Interviewer: We are designing a small helical binder against a bacterial YdhG-like domain-containing protein; the sequence shown may be only one domain of it. What makes the site difficult?

Designer: It is mixed. Greasy and aromatic side chains on the strands sit beside arginines, lysines and loop backbone that offers hydrogen bonds. A binder has to bury oil without stranding charge or polar groups. The structures I describe are computed models, and every effect on binding comes from a computed interface score, not from an experiment.

Interviewer: Here are the sequences, numbered along each chain.

Target: MTAKPDSTKLTPEAQLRASIDKLDPKHQKLFRSVRAAVRKRFPTANELVYDYGHALVIGYSPEERGIDSILAIRGSAAGVSLYFNAGPKLPDPKRLLRGSGKQTRFIEVESASQLKHPDVEALIAAAIEQARVPLPSAASASKGKGRLIIKSDGAKKPPRRKPSKRRTEIKST

Starting binder: MSEEEERELRNALVHRVVIEALKEKLEKEGKSRREIVEEIKVVMKRLFPDLDEEMLEELIRQVL

The predicted pose of the binder on its target:
Amino acid sequence: MTAKPDSTKLTPEAQLRASIDKLDPKHQKLFRSVRAAVRKRFPTANELVYDYGHALVIGYSPEERGIDSILAIRGSAAGVSLYFNAGPKLPDPKRLLRGSGKQTRFIEVESASQLKHPDVEALIAAAIEQARVPLPSAASASKGKGRLIIKSDGAKKPPRRKPSKRRTEIKST
Amino acid sequence: MSEEEERELRNALVHRVVIEALKEKLEKEGKSRREIVEEIKVVMKRLFPDLDEEMLEELIRQVL
């Protein structure tokens, strides 16, 4: 290994945490829980993070390019949404998908448990099967988990914690 | 643009999500169409440095 990591940068997880902390506080916990559920479903997918100020997107990609992403989480002031590639072609008998664009459909997510509902599971499975570049198999599988990759420089260092006032010790004699 | 690039473009989910979000924000800020396109190009080149110019212009055209 001849390359050294740049030790002056935050870790990818710290950068993502800083990005999530910029979301409306009422959506931060939800975003983290939806991320955890999607990671569990796609353990070999890379997480590609795009922070562009008013919104935060994580694309789930078999490789390191966002163009190959099959699913995305978006966090914004409006809440947390799950976006599906090839959305108009997905079987959606319960009409869960929203969006009027030519290609993009999404679900508004109110809890991570929604990802376990059979109708949502079916949408996710269909999106995986329609993916142009397949996800690596966990059974091929000495690979381990996908990586977290920050695709933007938008996250600044978190502020240092506020200095706490030192407690005044009261001595009794 | 190659047939492979055209298929990639049709499946560029994250790119379209980002462009749509930028368009919505900049329209609410009252930016002109030209200003919106210019800012989208700047942000997209920074976020997706491996995206070639022809594909970026087509993605913008499809969303806007």

Designer: In the starting model, the binder's second helix does most of the work. Its Leu13 meets target Leu71, Tyr83 and Phe84, its Val14 touches target Tyr50, and its Glu24 pairs with target Arg74. On the first helix, Glu8 pairs with target Arg65 and Arg132.

Interviewer: The first round combines V14Y and E24G, both on that second helix. What happens?

Designer: Predicted binding is reduced, so the start remains the best design so far. Val14 had been against target Tyr50, and Glu24 had held target Arg74. The model finds no dependable pose for the variant, so its new contacts can't be read. Glycine has no side chain to replace the charge pairing, which may contribute, but the two mutations can't be separated.

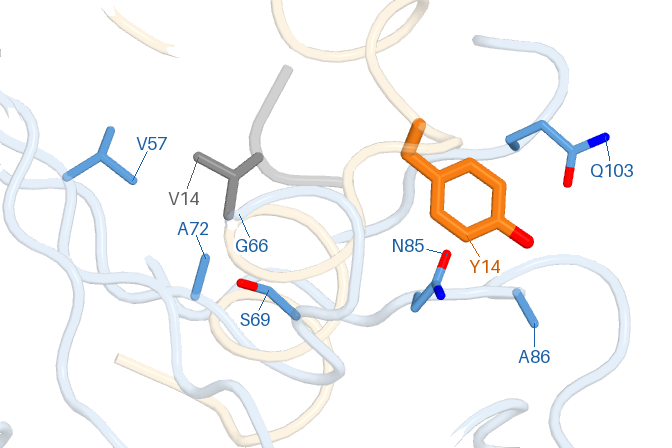
Close-up of V14Y laid onto the earlier design's pose, with the old side chain gray, the new one orange and target residues such as Val57, Gly66 and Gln103 blue. Throughout, dashed lines are the polar contacts of just the one model drawn; some don't hold up in repeat predictions, and the text doesn't count them.

Interviewer: Next, V17Q alone, in the middle of the second helix.

Designer: It ranks worse and is not kept. Val17 rests against target Tyr83, and again no reliable pose emerges for the variant. A likely reason is that glutamine brings a polar group to a spot where valine offered a purely greasy surface.

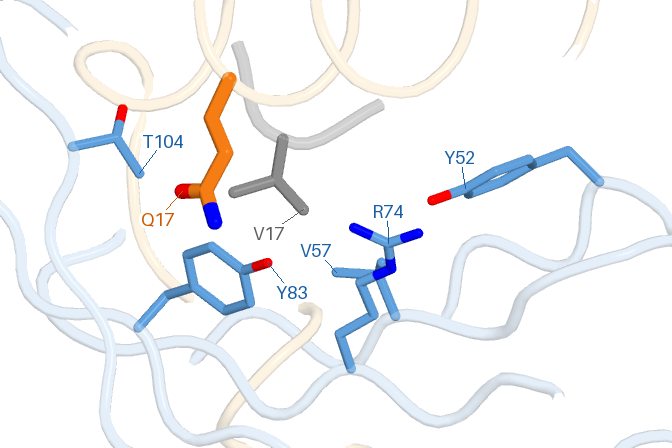
Close-up of V17Q laid onto the earlier design's pose, near target Val57, Arg74, Tyr83 and Thr104.

Interviewer: Then E8Q, on the first helix. It removes the charge but keeps the length.

Designer: Predicted binding is essentially unchanged, and the start stays in place. Gln8 still touches target Ile67 but gives up the salt bridges to target Arg65 and Arg132. Elsewhere, binder Glu20 gains a hydrogen bond to target Tyr83, which may offset some of that loss.

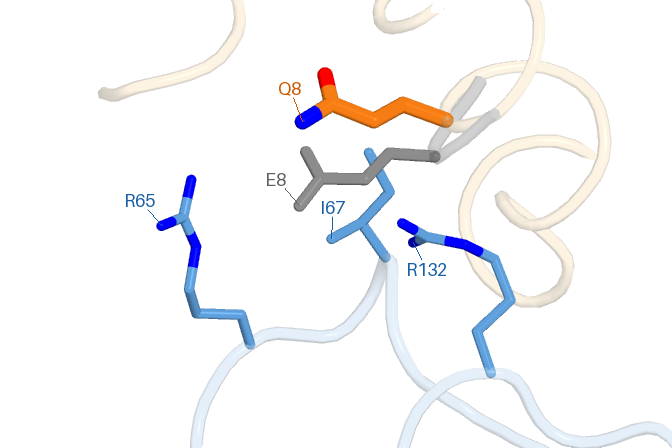
Close-up of E8Q beside target Arg65, Ile67 and Arg132.

Interviewer: The next round pairs R16Q with E24Q, neutralizing two charges on the second helix.

Designer: The double mutant is inferior by the score, so it is dropped. Arg16 had lain against target Gln103, and Glu24 had bridged to target Arg74. The variant has no trustworthy pose. Neutral glutamine can't form a salt bridge with Arg74, a plausible part of the cost, though the share of each mutation is unknown.

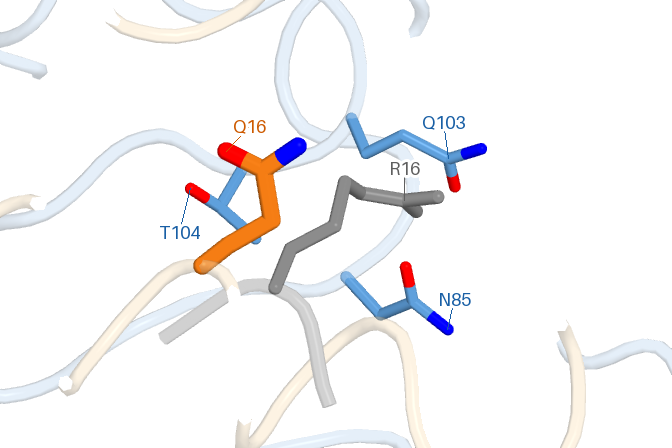
Close-up of R16Q near target Asn85, Gln103 and Thr104.

Interviewer: Now E8D with K28M. The first keeps the charge on a shorter side chain; the second swaps a lysine for a greasy residue near the end of the second helix.

Designer: Together they rank better, and this pair becomes the best design so far. The contacts don't explain it neatly. Asp8 touches target Ile67 but no longer bridges to the arginines, and residue 28 has no steady contact before or after. The gains lie elsewhere: binder Arg16 reaches target Thr104, Glu20 bonds to target Tyr83, and Gln62 meets target Lys102. Neither mutation can claim the credit.

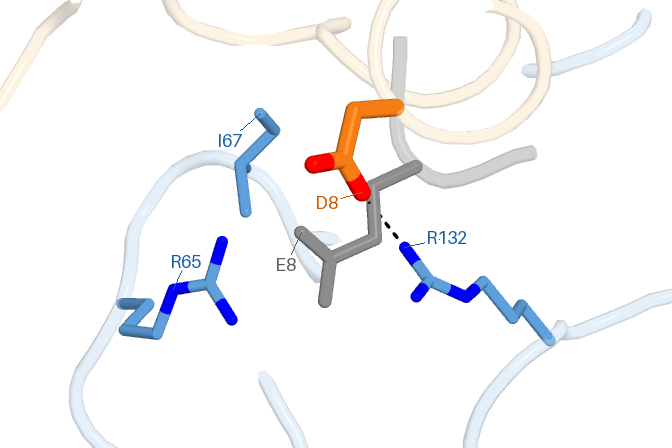
Close-up of E8D beside target Arg65, Ile67 and Arg132.

Interviewer: From that design, E20Y and L47I go in together, on the second and third helices.

Designer: Predicted affinity is far lower, so both are discarded. Glu20 had hydrogen bonds to target Tyr83 and Thr104, while Leu47 sat against target Tyr52 and Ser152. No confident placement comes out for the replacements. Tyrosine is bulkier and lacks glutamate's charge, so it may fit poorly at position 20, but L47I could be equally to blame.

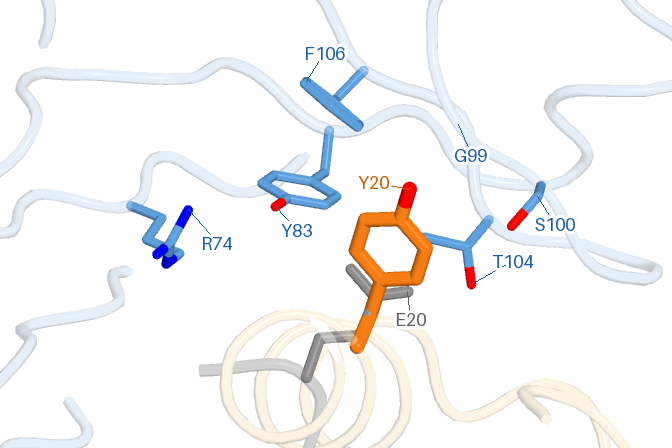
Close-up of E20Y near target Arg74, Tyr83, Thr104 and Phe106.

Interviewer: H15Q comes alone, on the second helix where it faces a target loop.

Designer: This one is far superior by the score and is carried forward. His15 only touched target Ile67. Gln15 instead hydrogen-bonds to the backbone of target Gly66, and nearby Asp8 regains a salt bridge with target Arg65 while Asn11 pairs backbone to backbone with target Asp68. The improvement probably reflects glutamine's polar side chain satisfying exposed loop backbone.

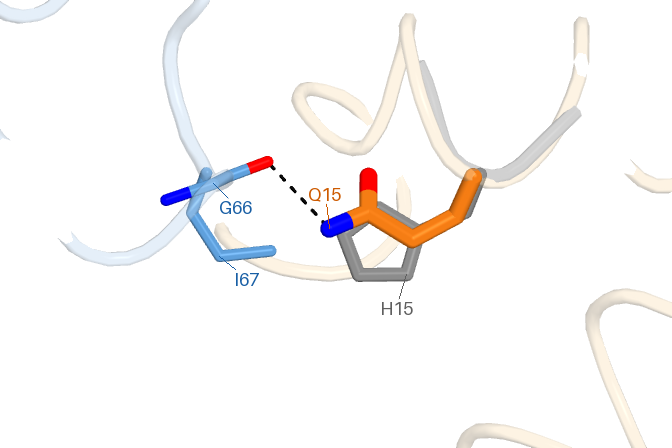
Close-up of H15Q beside target Gly66 and Ile67.

Interviewer: Next, K25L and F48L, one late in the second helix and one in a loop.

Designer: Predicted binding is much reduced, so the Gln15 design stays. Lys25 had lain along target His54, and Phe48 had met target Tyr50. The variant yields no dependable pose. Leucine loses the aromatic ring that faced a tyrosine, one possible cost, but the pair doesn't show which change matters more.

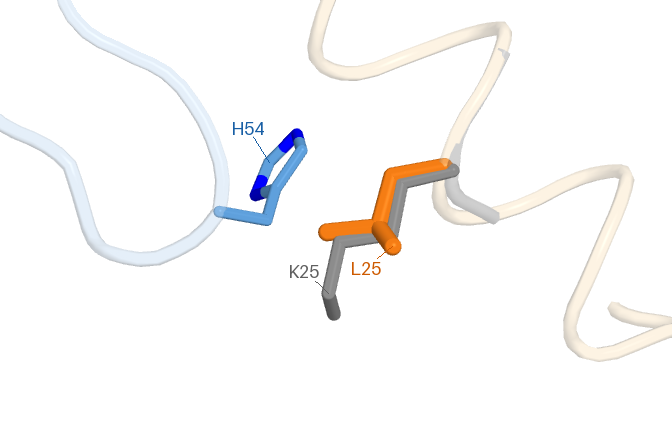
Close-up of K25L laid onto the earlier design's pose, near target His54.

Interviewer: Now V14L with V18I, two larger greasy residues one turn apart on the second helix.

Designer: The pair ranks far better and becomes the best design so far. Val14 touched only target Tyr50; Leu14 reaches Leu48, Tyr50, Gly59, Gly66 and Ser69 on the target. At position 18, contact moves from target Tyr52 to Tyr50. Binder Arg10 also gains a backbone pairing with target Ala86, though Asp8 loses its bridge to Arg65. The likely reason is more buried greasy surface, but this round doesn't divide the credit.

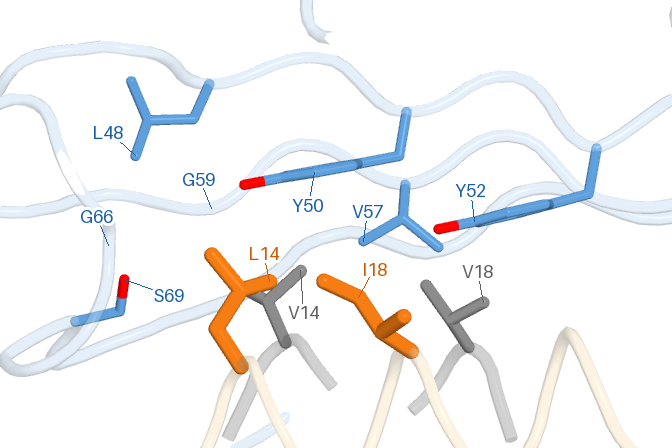
Close-up of V14L and V18I near target Leu48, Tyr50, Tyr52, Gly59 and Gly66.

Interviewer: Then the opposite idea, L13A with V17A: two greasy side chains trimmed on the same helix.

Designer: Perhaps surprisingly, the score hardly moves, and the previous design is retained. Ala13 keeps target Tyr83, Phe84 and Asn85 but loses Ile70 and Leu71. Ala17 keeps Val57 and Tyr83. Binder Leu14 gains target Ala72, while Glu20 loses its bond to target Thr104. These gains and losses may roughly cancel.

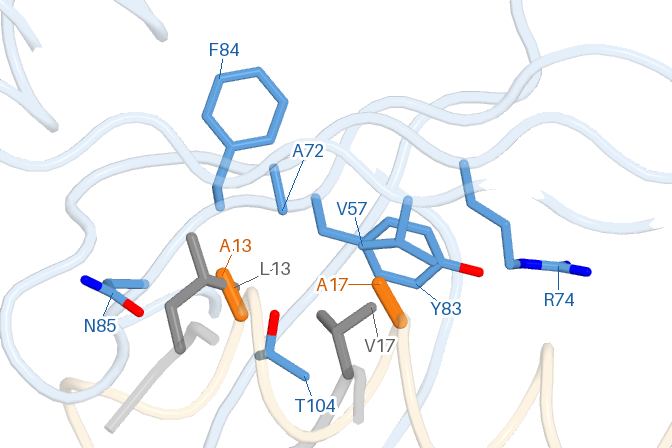
Close-up of L13A and V17A near target Val57, Ala72, Tyr83, Phe84 and Asn85.

Interviewer: Next, I18V with E58Y. One takes a carbon off position 18; the other puts an aromatic on the fourth helix.

Designer: This is far worse by the score and goes no further. Val18 touches target Tyr50 and Tyr52, where Ile18 met only Tyr50, so the local contacts look no poorer. Residue 58 has no steady contact either way. However, binder Arg10 loses its backbone pairing with target Ala86, and Leu13 loses Ile70. This round alone can't assign the blame.

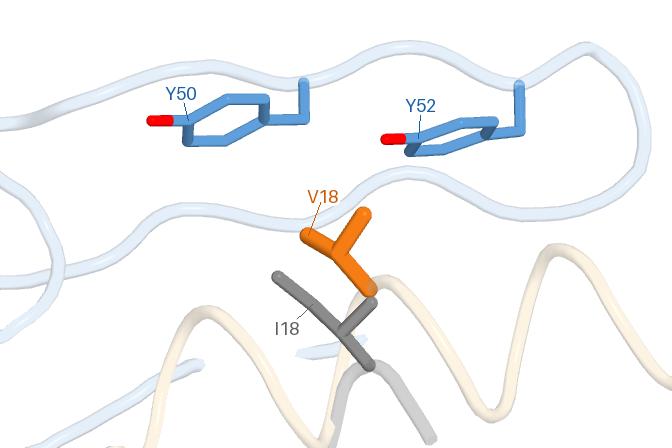
Close-up of I18V, from the pair with E58Y, beside target Tyr50 and Tyr52.

Interviewer: D8Q and Q62E come together, on the first and fourth helices. Position 62 lies by a target lysine, so a negative charge sounds sensible.

Designer: Even so, predicted affinity is far lower, and neither is kept. Asp8 had a salt bridge with target Arg132; Gln8 has only a faint contact with Ile67. Glu62 makes only weak contact with target Lys102 and Gln103. Losing the charge pairing at position 8 is a reasonable suspect, but the mutations are still tangled.

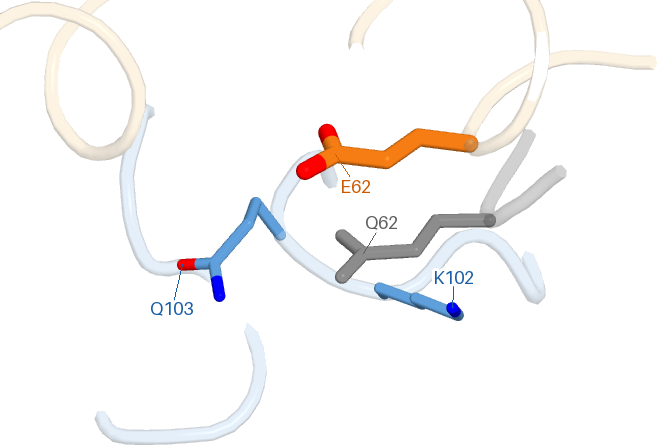
Close-up of Q62E, from the pair with D8Q, near target Lys102 and Gln103.

Interviewer: Let's separate the earlier pair: I18V alone.

Designer: It is far worse on its own, so Ile18 stays. Val18 again touches both target tyrosines, and binder Phe48 even gains Tyr50. Yet Arg10 again loses its pairing with target Ala86, and Arg16 loses a bond to the backbone of Lys102. Valine's smaller size may fill the site less well. E58Y isn't needed to explain the earlier drop.

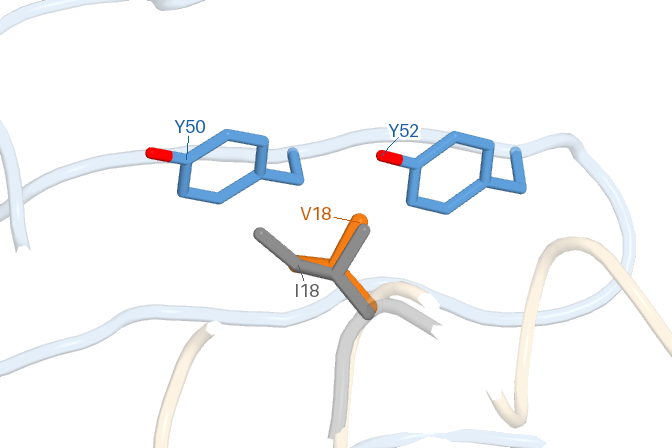
Close-up of I18V as a single mutation, beside target Tyr50 and Tyr52.

Interviewer: And Q62E alone?

Designer: It ranks worse, though less severely than when joined with D8Q, and it is set aside. Glu62 still lies against target Lys102, without a salt bridge in the model. Binder Leu13 loses Ile70, and Arg46 loses Gly154. The contacts don't say why the opposite charge fails to help. The comparison suggests that D8Q adds harm of its own.

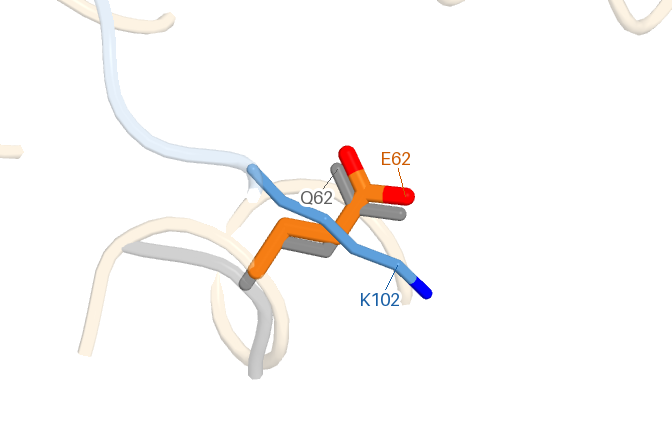
Close-up of Q62E as a single mutation, beside target Lys102.

Interviewer: E20S with E24D now, shortening two acidic positions on the second helix.

Designer: Predicted binding falls sharply, and the best design so far is unchanged. Glu20 had bonded to target Thr104, and Glu24 to His54 as well as bridging to Arg74. Ser20 and Asp24 are each left with a slight touch on Arg74, and the whole pose shifts. Shorter side chains probably can't hold those partners, but the two effects aren't separated.

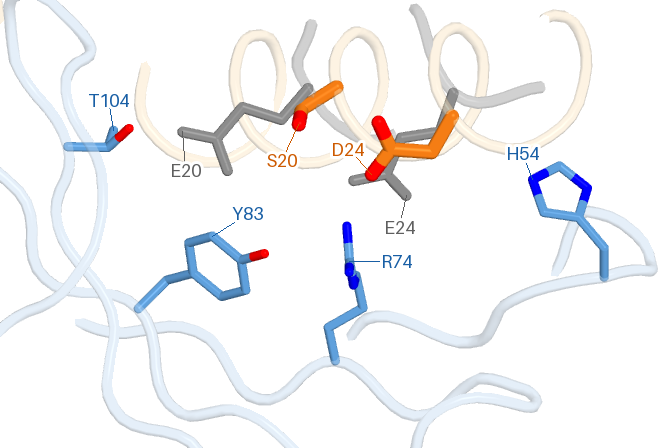
Close-up of E20S and E24D near target His54, Arg74, Tyr83 and Thr104.

Interviewer: R10G and N11H, side by side at the end of the first helix?

Designer: The pair is far inferior, so both original residues remain. Arg10 had lain on target Lys89 and paired its backbone with Ala86; Gly10 only grazes Asn85 and Ala86. His11 swaps a hydrogen bond with target Asn85 for one to the backbone of Gln130, and keeps Arg132. Glycine's missing side chain may explain part of the loss.

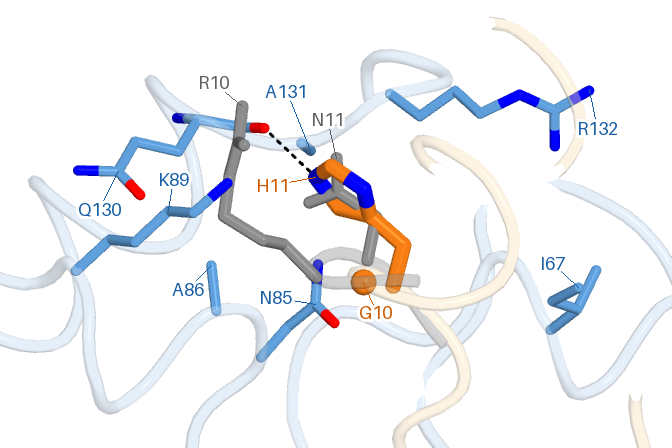
Close-up of R10G and N11H near target Asn85, Ala86, Lys89, Gln130 and Arg132.

Interviewer: V17A was harmless beside L13A. What about V17A by itself?

Designer: Alone, it is much worse, and Val17 stays. Ala17 still touches target Val57 and Tyr83, but the pose shifts: Asp8 loses Arg132, and Arg10 loses Ala86 and Lys89. Why L13A masks this penalty isn't clear from the contacts.

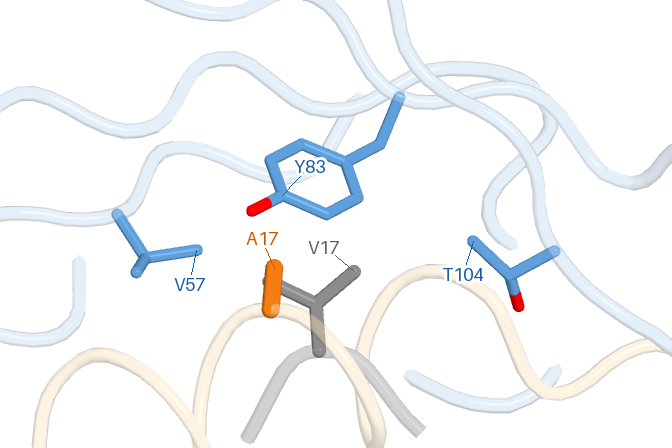
Close-up of V17A beside target Val57, Tyr83 and Thr104.

Interviewer: And E24L alone, a greasy residue in place of the acid?

Designer: Predicted affinity drops heavily, and the mutation is rejected. Glu24 had bonded to target His54 and bridged to Arg74; Leu24 merely brushes Arg74, and the pose moves. An uncharged side chain can't answer the arginine, the likeliest reason here.

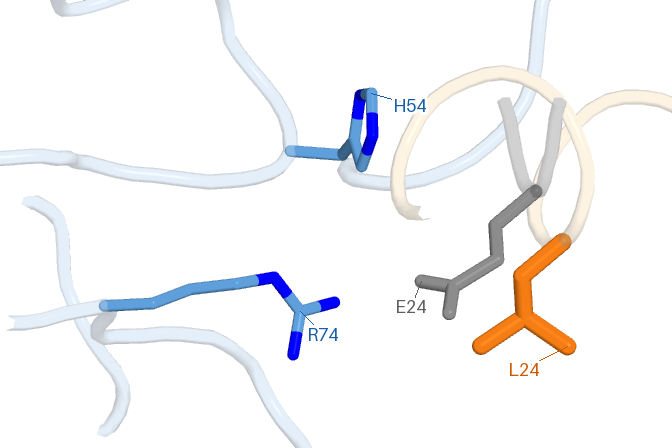
Close-up of E24L beside target His54 and Arg74.

Interviewer: So where does that leave the design?

Designer: The overall best is the design carrying E8D, K28M, H15Q, V14L and V18I. It ranks far better than the start, with a confident predicted interface.

Final binder: MSEEEERDLRNALLQRVIIEALKEKLEMEGKSRREIVEEIKVVMKRLFPDLDEEMLEELIRQVL

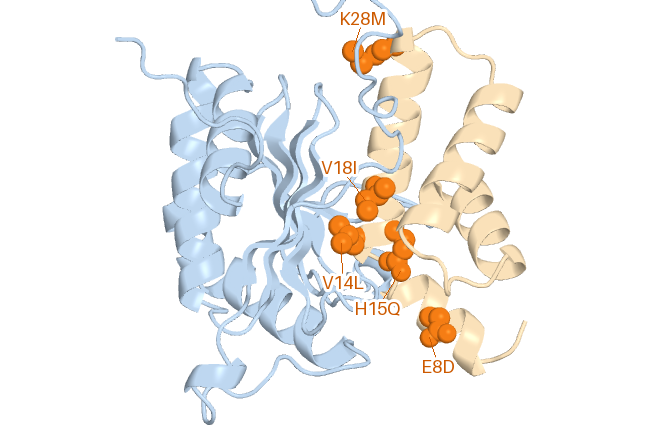
The whole final complex, with the target pale blue, the binder pale orange and the side chains that differ from the start shown as orange spheres.

Interviewer: What does this target want from a binder?

Designer: The predictions favor a second helix that is greasy in the middle and polar where it meets loops and charge. Position 14 suits leucine, which spans target Leu48, Tyr50 and Gly59; tyrosine fared poorly there, though only alongside E24G. Position 18 prefers isoleucine to valine in the improved design, a preference that holds when tested alone. Position 17 favors valine: glutamine and alanine each lose out singly, although alanine is tolerated beside L13A.

Position 15 wants a polar side chain such as glutamine, able to bond to the backbone of target Gly66. Position 24 wants glutamate, facing target Arg74 and His54. Leucine fails there alone, and glycine, glutamine and aspartate all appear in losing pairs. Glutamate at position 20 looks useful near Thr104, but its replacements were tested only in combinations.

On the first helix, an acid at position 8 seems worth keeping near target Arg132, with some doubt: glutamine was neutral in the start and looked harmful only later, beside Q62E. Arg10 and Asn11 are best left together, since changing both was costly. On the fourth helix, keep Gln62, because matching a nearby lysine with an acid didn't help.

What to avoid, then, is trimming the greasy center, putting polar groups into it, or removing the charge that faces Arg74. It also pays to look beyond the mutated residue, because several losing variants kept their local contacts while contacts elsewhere fell away. Whether any of these designs really binds is still unknown.